The target is a DUF952 domain-containing protein from Chloroflexota.

Target sequence: MSTIYHLITSSQWELSRQSDNHEAETLTTEGFIHCSGSIEQLLRVANRLYAEKTDMLALSVDRDKLTSQLIEEPSRSGEIYPHIYGPLNVDAVSEILEFVIESGIFIAVKPSASTNNPCN

Starting minibinder sequence: QDAFLRLLVRTLRRFAARNPEQAEDAEYFARWLYRRYQRSPRFRARYAGVTEDELAAEFEERIGEDFDY

Here is the predicted structure of the unmutated complex.
Amino acid sequence: MSTIYHLITSSQWELSRQSDNHEAETLTTEGFIHCSGSIEQLLRVANRLYAEKTDMLALSVDRDKLTSQLIEEPSRSGEIYPHIYGPLNVDAVSEILEFVIESGIFIAVKPSASTNNPCN
Amino acid sequence: QDAFLRLLVRTLRRFAARNPEQAEDAEYFARWLYRRYQRSPRFRARYAGVTEDELAAEFEERIGEDFDY
Repeated sequence: MSTIYHLITSSQWELSRQSDNHEAETLTTEGFIHCSGSIEQLLRVANRLYAEKTDMLALSVDRDKLTSQLIEEPSRSGEIYPHIYGPLNVDAVSEILEFVIESGIFIAVKPSASTNNPCN
Repeated sequence: QDAFLRLLVRTLRRFAARNPEQAEDAEYFARWLYRRYQRSPRFRARYAGVTEDELAAEFEERIGEDFDY
């Protein structure tokens, strides 16, 4: 269970991958970067927050390569979410995932067609 | 002594008295907020000098949001 997932827009990723670290806005406004611990959890979150968006990506992150503290925290329902308390080092990103979308609903993920991008 | 915790509790009590149907949600939000305040220096820094009125406004804004994931 070394892989966690982070939702990001394609434009945010284009900016972040040019640097050593991704600093999601929530790192400042909420104190951590939101992640999901499974594809199933990722899809639920994506549909809850970003339904009908067409520019969403997910970063596959190797938690063993993170330089910031990762803390798994329960929501009010008791469901556990991984949270990164600090910048997300870009070299921990192992893969870029695109969403399969059907009628504005995220139903699955697939590898990004950009297989030659320098991404960790 | 933790001055921010005292401010947070005071804000929560005032909010809950004015908004009794949201009191339970407000208590949960206050606990969630304080945990982040304790864990994240970046988050903590945003509350330097915060007033009770400013914190109460955040309760009104955030309680209905999907912050908890």

Nothing here has been measured: all structures and all effects on binding are computed predictions.

## Candidate 1: I63V

Binder residue I63 lies in helix 4 and has no persistent contact with the target. Shortening it to valine is disfavored by the calculation, and the starting design remains the running best. V63 also stays clear of the target, so the interface contacts do not explain the result; the missing methyl group may matter for packing within the binder.

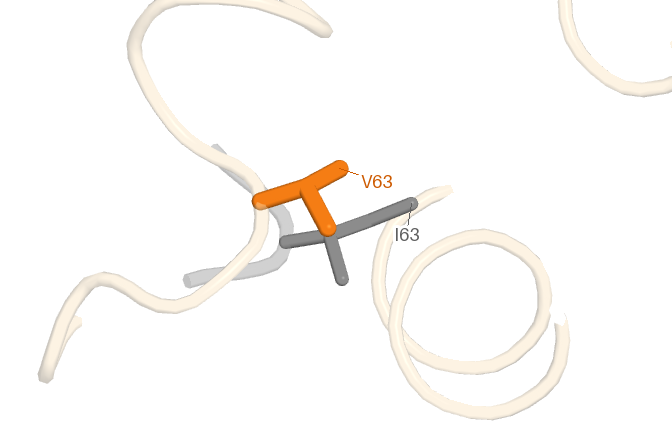
I63V, with the old side chain in gray and the new one in orange; target residues, blue in close-ups, are too distant to appear here. Here and below, any dashes link polar atoms that lie close in one sampled model; the discussion ignores those that don't recur across predictions.

## Candidate 2: Y69R

The binder's C-terminal Y69 rests against target H34, V45, L49 and Y81, while its backbone hydrogen-bonds to H34 and H83. Arginine is predicted to be tolerated without benefit and is not kept. R69 retains contact with all of these except V45. Elsewhere, binder R62, F67 and D68 gain hydrogen bonds while W32 and D66 lose packing, changes that may offset one another.

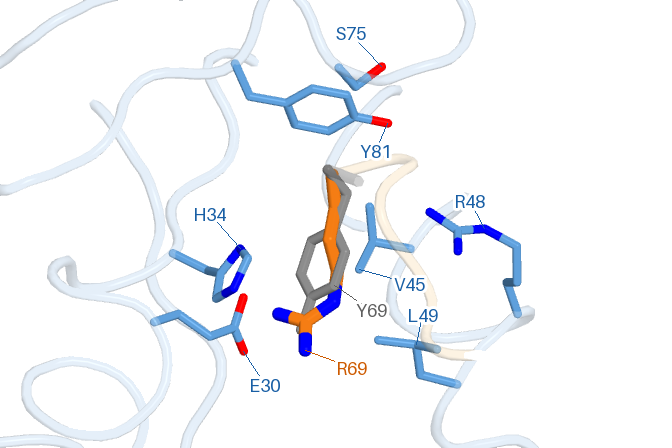
Y69R among target E30, H34, V45, R48, L49, S75 and Y81.

## Candidate 3: R36Y

R36, in binder helix 2, lies against target F32, forms a salt bridge with E73 and hydrogen-bonds to Y85. The tyrosine variant ranks far worse and is dropped. It yields no reliable bound arrangement, so its contacts cannot be assigned. A rigid, neutral ring is probably a poor substitute for a flexible cation next to target E73.

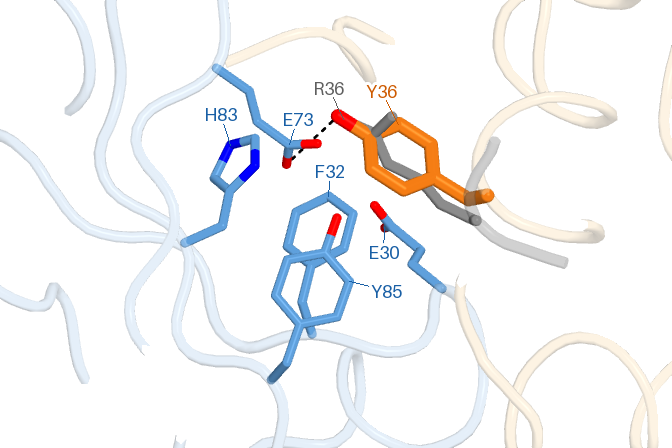
R36Y with target E30, F32, E73, H83 and Y85.

## Candidate 4: F43Q

F43, in binder helix 3, covers target T29, E30 and G31. Glutamine is predicted to weaken binding, leaving the running best unchanged. Q43 still meets E30 and G31 but no longer T29. A plausible cost is that a polar amide gives up water at this surface without gaining a hydrogen bond to the target.

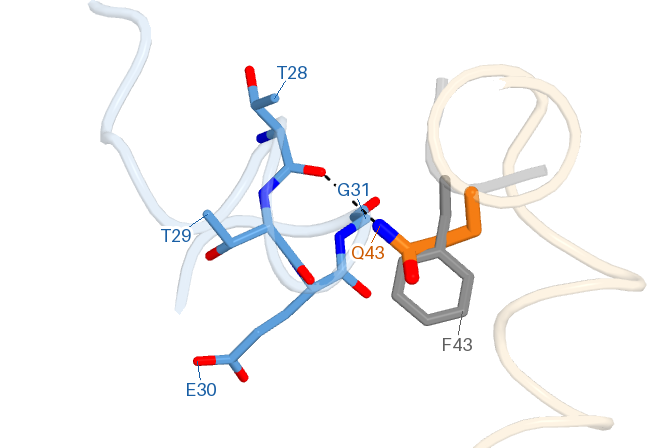
F43Q beside target T28, T29, E30 and G31.

## Candidate 5: R39L

In binder helix 2, R39 contacts target I71 and Y85 and pairs its charge with E73. Leucine is predicted to improve binding, and R39L is carried forward in the new running best. L39 preserves the packing against I71 and Y85 without the salt bridge. A compact hydrophobic group probably suits these aliphatic and aromatic neighbors better, and target E73 still has binder R35 and R36 as charged partners.

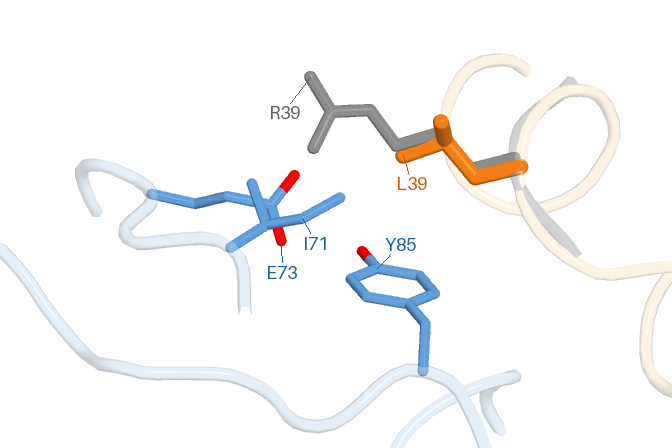
R39L with target I71, E73 and Y85.

## Candidate 6: R42H

From binder helix 3, R42 makes a salt bridge to target E23 and leans on L27. The histidine candidate ranks worse than the running best and is set aside. H42 keeps the L27 contact but loses the salt bridge, while binder S40 gains packing against target Y85. Histidine, shorter and mostly uncharged, seems unable to replace arginine opposite E23.

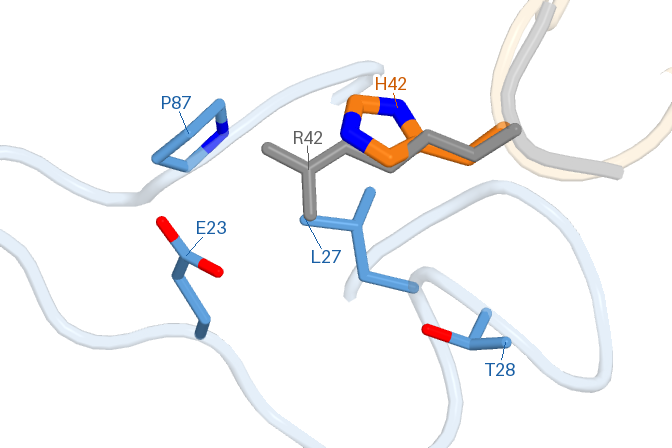
R42H near target E23, L27, T28 and P87.

## Candidate 7: R62K

R62, in binder helix 4, only grazes target T29 and E30. The calculation is essentially indifferent to lysine, so arginine stays. K62 has just a marginal contact with E30. Exchanging one cation for another at the rim of the interface presumably alters little.

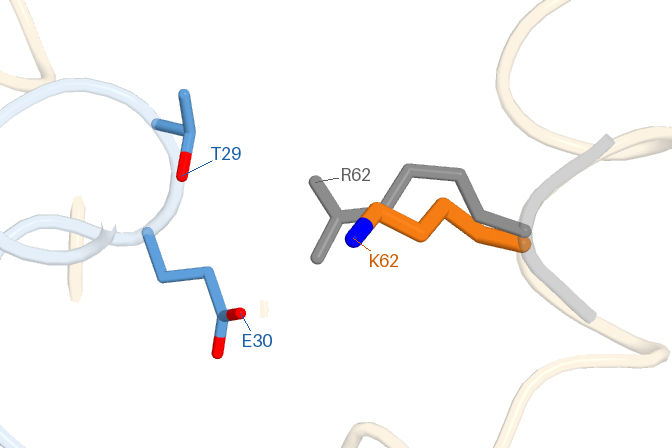
R62K beside target T29 and E30.

## Candidate 8: R36H

In the running best, binder R36 still combines packing on target F32, a salt bridge to E73 and a hydrogen bond to Y85. Histidine is predicted to impair binding severely and is rejected. H36 touches F32 and Y85 and keeps the hydrogen bond, but the salt bridge is gone. Binder R35 and S40 gain some packing, while F43 parts from target T29. The result suggests that a hydrogen bond and ring contacts cannot stand in for the charge at this position.

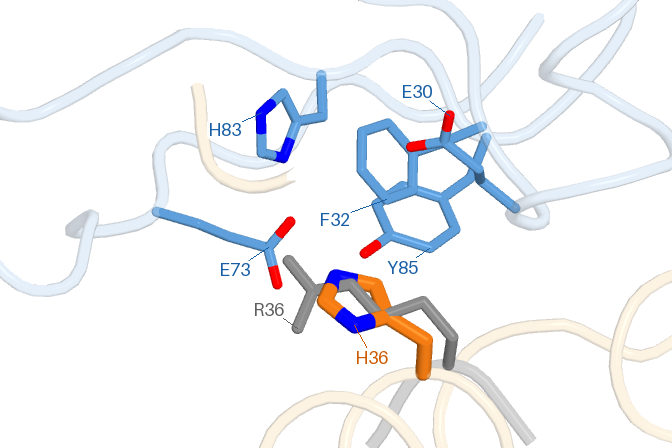
R36H with target E30, F32, E73, H83 and Y85.

## Candidate 9: E61R

E61, in binder helix 4, makes no lasting contact with the target. Reversing its charge leaves predicted binding about the same, and the mutation is not adopted. R61 does not engage the target either. Binder R62 acquires a salt bridge to target E30 and binder S40 settles against target Y85, but these additions bring no evident net gain.

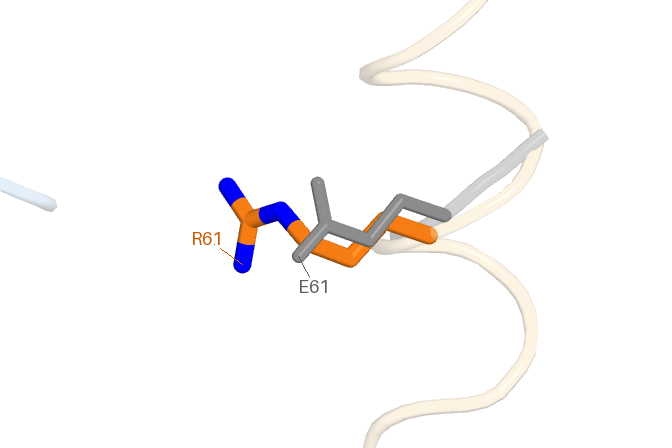
E61R, with no target residue near enough to be shown.

## Candidate 10: E24D

E24, in binder helix 2, is only in glancing contact with target R76. Aspartate is predicted to be neutral, and the running best stands. D24 hydrogen-bonds to R76 through its backbone. The charge is conserved and neither side chain forms a steady salt bridge, which may be why length matters little.

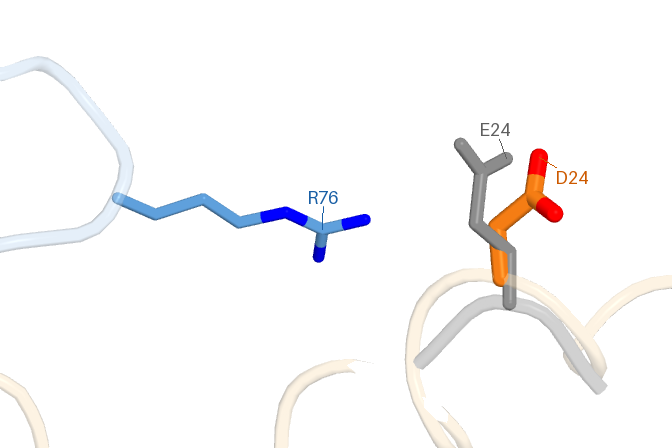
E24D next to target R76.

## Candidate 11: Y28V

Y28, in binder helix 2, lies along target R76 and hydrogen-bonds to that residue's backbone. Valine is strongly disfavored by the calculation and is discarded. The variant cannot be placed on the target with confidence. Valine has neither the reach nor the hydroxyl of tyrosine, and its branched side chain is less suited to a helix; any of these could contribute.

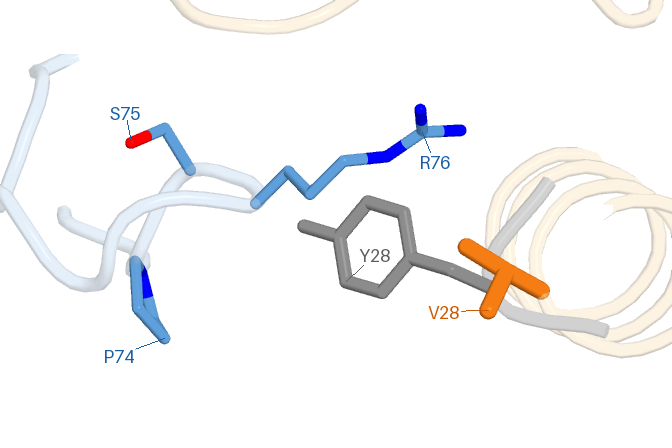
Y28V with target P74, S75 and R76.

## Candidate 12: F43L

Binder F43 still spans target T29, E30 and G31. Leucine is predicted to strengthen binding, making R39L/F43L the running best. L43 contacts E30 and G31; binder R62 now packs against target E30 and forms a salt bridge with it, and binder R36 adds packing on target Y85. Glutamine at position 43 touches the same residues as leucine yet ranks worse than phenylalanine, so losing T29 cannot explain both outcomes. The site appears to prefer a nonpolar group, and a smaller one may let its neighbors sit closer.

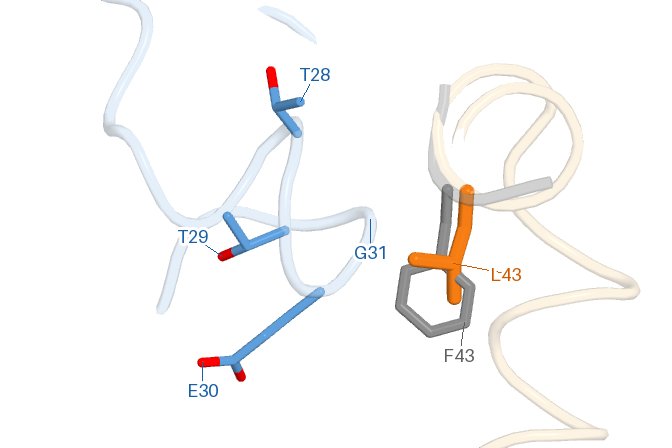
F43L beside target T28, T29, E30 and G31.

## Candidate 13: R36H

This mutation recurs in the R39L/F43L background, where binder R36 rests on target F32 and Y85, hydrogen-bonds to Y85 and forms a salt bridge with E73. The candidate ranks worse and is not retained. H36 preserves these interactions except the salt bridge, and binder L39 loses touch with target I71. The missing charge pair is again the likeliest cause.

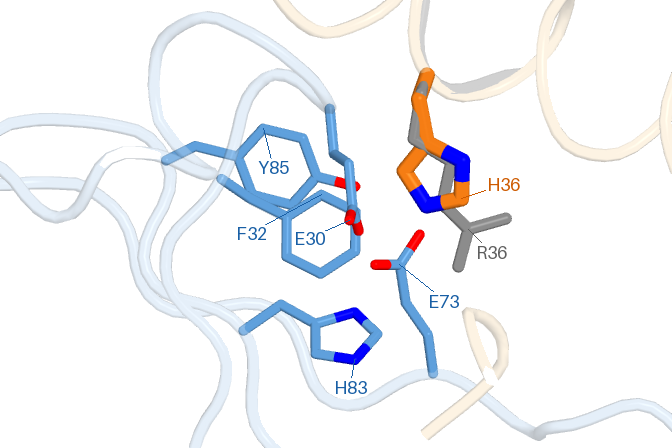
R36H in the R39L/F43L background, with target E30, F32, E73, H83 and Y85.

## Candidate 14: W32K

W32, in binder helix 2, sits against target E30 and F32. Lysine is predicted to be damaging, so tryptophan stays. K32 finds no stable partner on the target, despite the acidic E30 nearby. Binder R62 also loses its hold on E30 and binder D66 its packing on target R48, although binder F67 gains contact with target V45, R48 and L49. A broad aromatic surface seems more useful at position 32 than a positive charge.

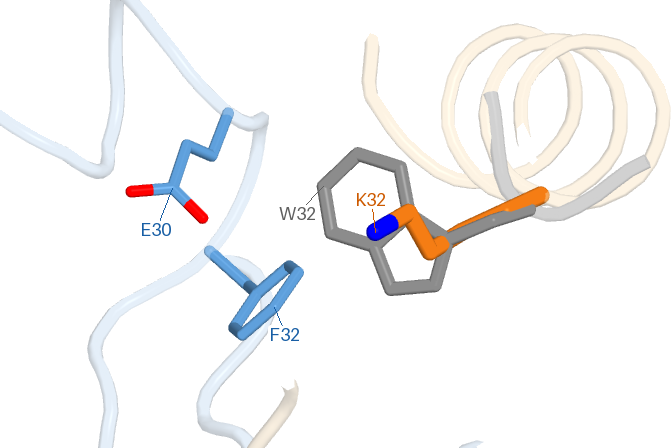
W32K with target E30 and F32.

## Candidate 15: Y28N

Binder Y28 continues to engage target R76 through packing and a hydrogen bond to its main chain. With asparagine, the design ranks far worse than the running best and is dropped. N28 touches R76 but makes no such bond. The salt bridge from binder D25 to R76 disappears, as do the contacts of binder R36 with target Y85, while binder D68 gains contacts with target R48 and R76. Asparagine can donate hydrogen bonds but is probably too short to supply this one.

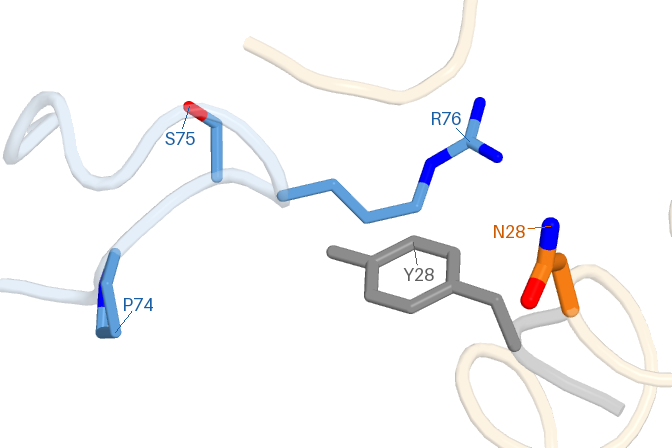
Y28N near target P74, S75 and R76.

## Candidate 16: Y28L

Leucine replaces the same binder tyrosine, whose ring and hydroxyl meet target R76. The mutation is predicted to weaken binding greatly and is not carried forward. L28 packs against R76 without a hydrogen bond, and binder D68 also gains packing there. Binder R62 disengages from target E30, and binder D66 loses packing on target R48. Taken with valine and asparagine, this suggests a need for tyrosine's ring, its hydroxyl or both; no variant separates the two.

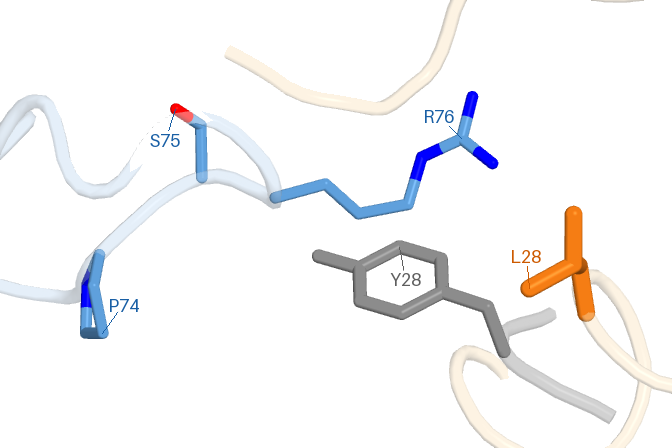
Y28L beside target P74, S75 and R76.

## Candidate 17: R36Y

In the R39L/F43L background, tyrosine replaces the binder arginine that links target F32, E73 and Y85. The calculation heavily disfavors it, and the running best is unchanged. Y36 lies against the same residues but forms neither the salt bridge nor the hydrogen bond, and binder L39 separates from target I71. As with histidine, occupying the space appears insufficient without a charge to complement E73.

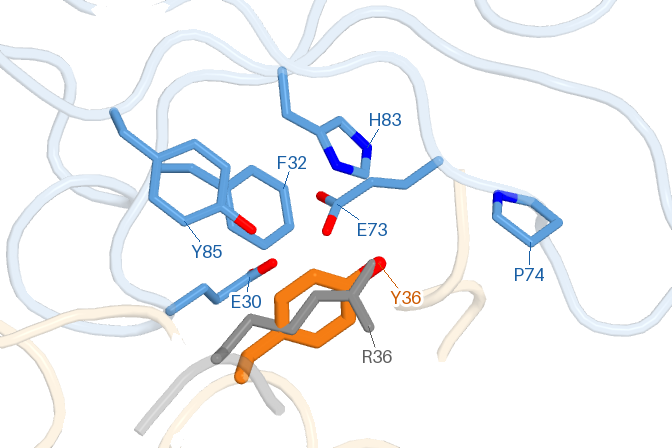
R36Y in the R39L/F43L background, with target E30, F32, E73, P74, H83 and Y85.

## The resulting design

The best design overall carries R39L/F43L. It ranks far better than the starting design, and its interface is predicted with confidence.

Final sequence: QDAFLRLLVRTLRRFAARNPEQAEDAEYFARWLYRRYQLSPRLRARYAGVTEDELAAEFEERIGEDFDY

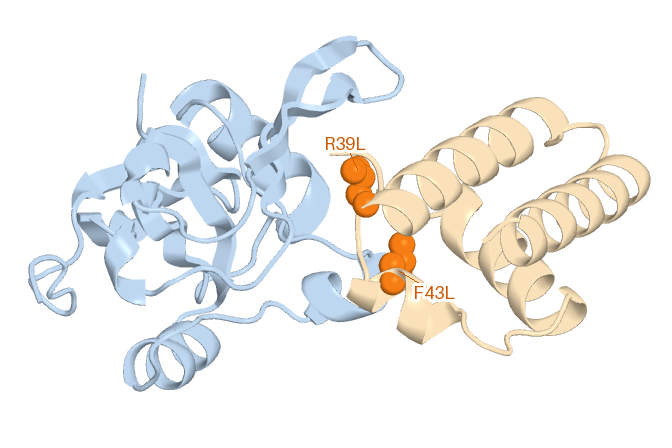
The whole final complex, with the target in pale blue, the binder in pale orange and the R39L/F43L side chains as orange spheres.

The predictions favor a binder anchored by helix 2, with tyrosine at 28 to meet target R76 and its backbone, and arginine at 36 to join target F32, E73 and Y85. They also favor tryptophan at 32 over target E30 and F32, and arginine at 42 opposite target E23. Medium-sized hydrophobic side chains are preferred at 39, against target I71 and Y85, and at 43, against target E30 and G31; leucine serves at both.

Binder D25, R35, S40, R46, D66 and D68 add modelled contacts but are untested by mutation. The single substitutions tried at binder positions 24, 61, 62 and 69 make little predicted difference, though all precede F43L, after which R62 is more engaged. The calculations argue against smaller side chains at 28, neutral rings at 36 or 42, lysine at 32, a polar amide at 43, and trimming I63, even though that residue has no steady contact with the target.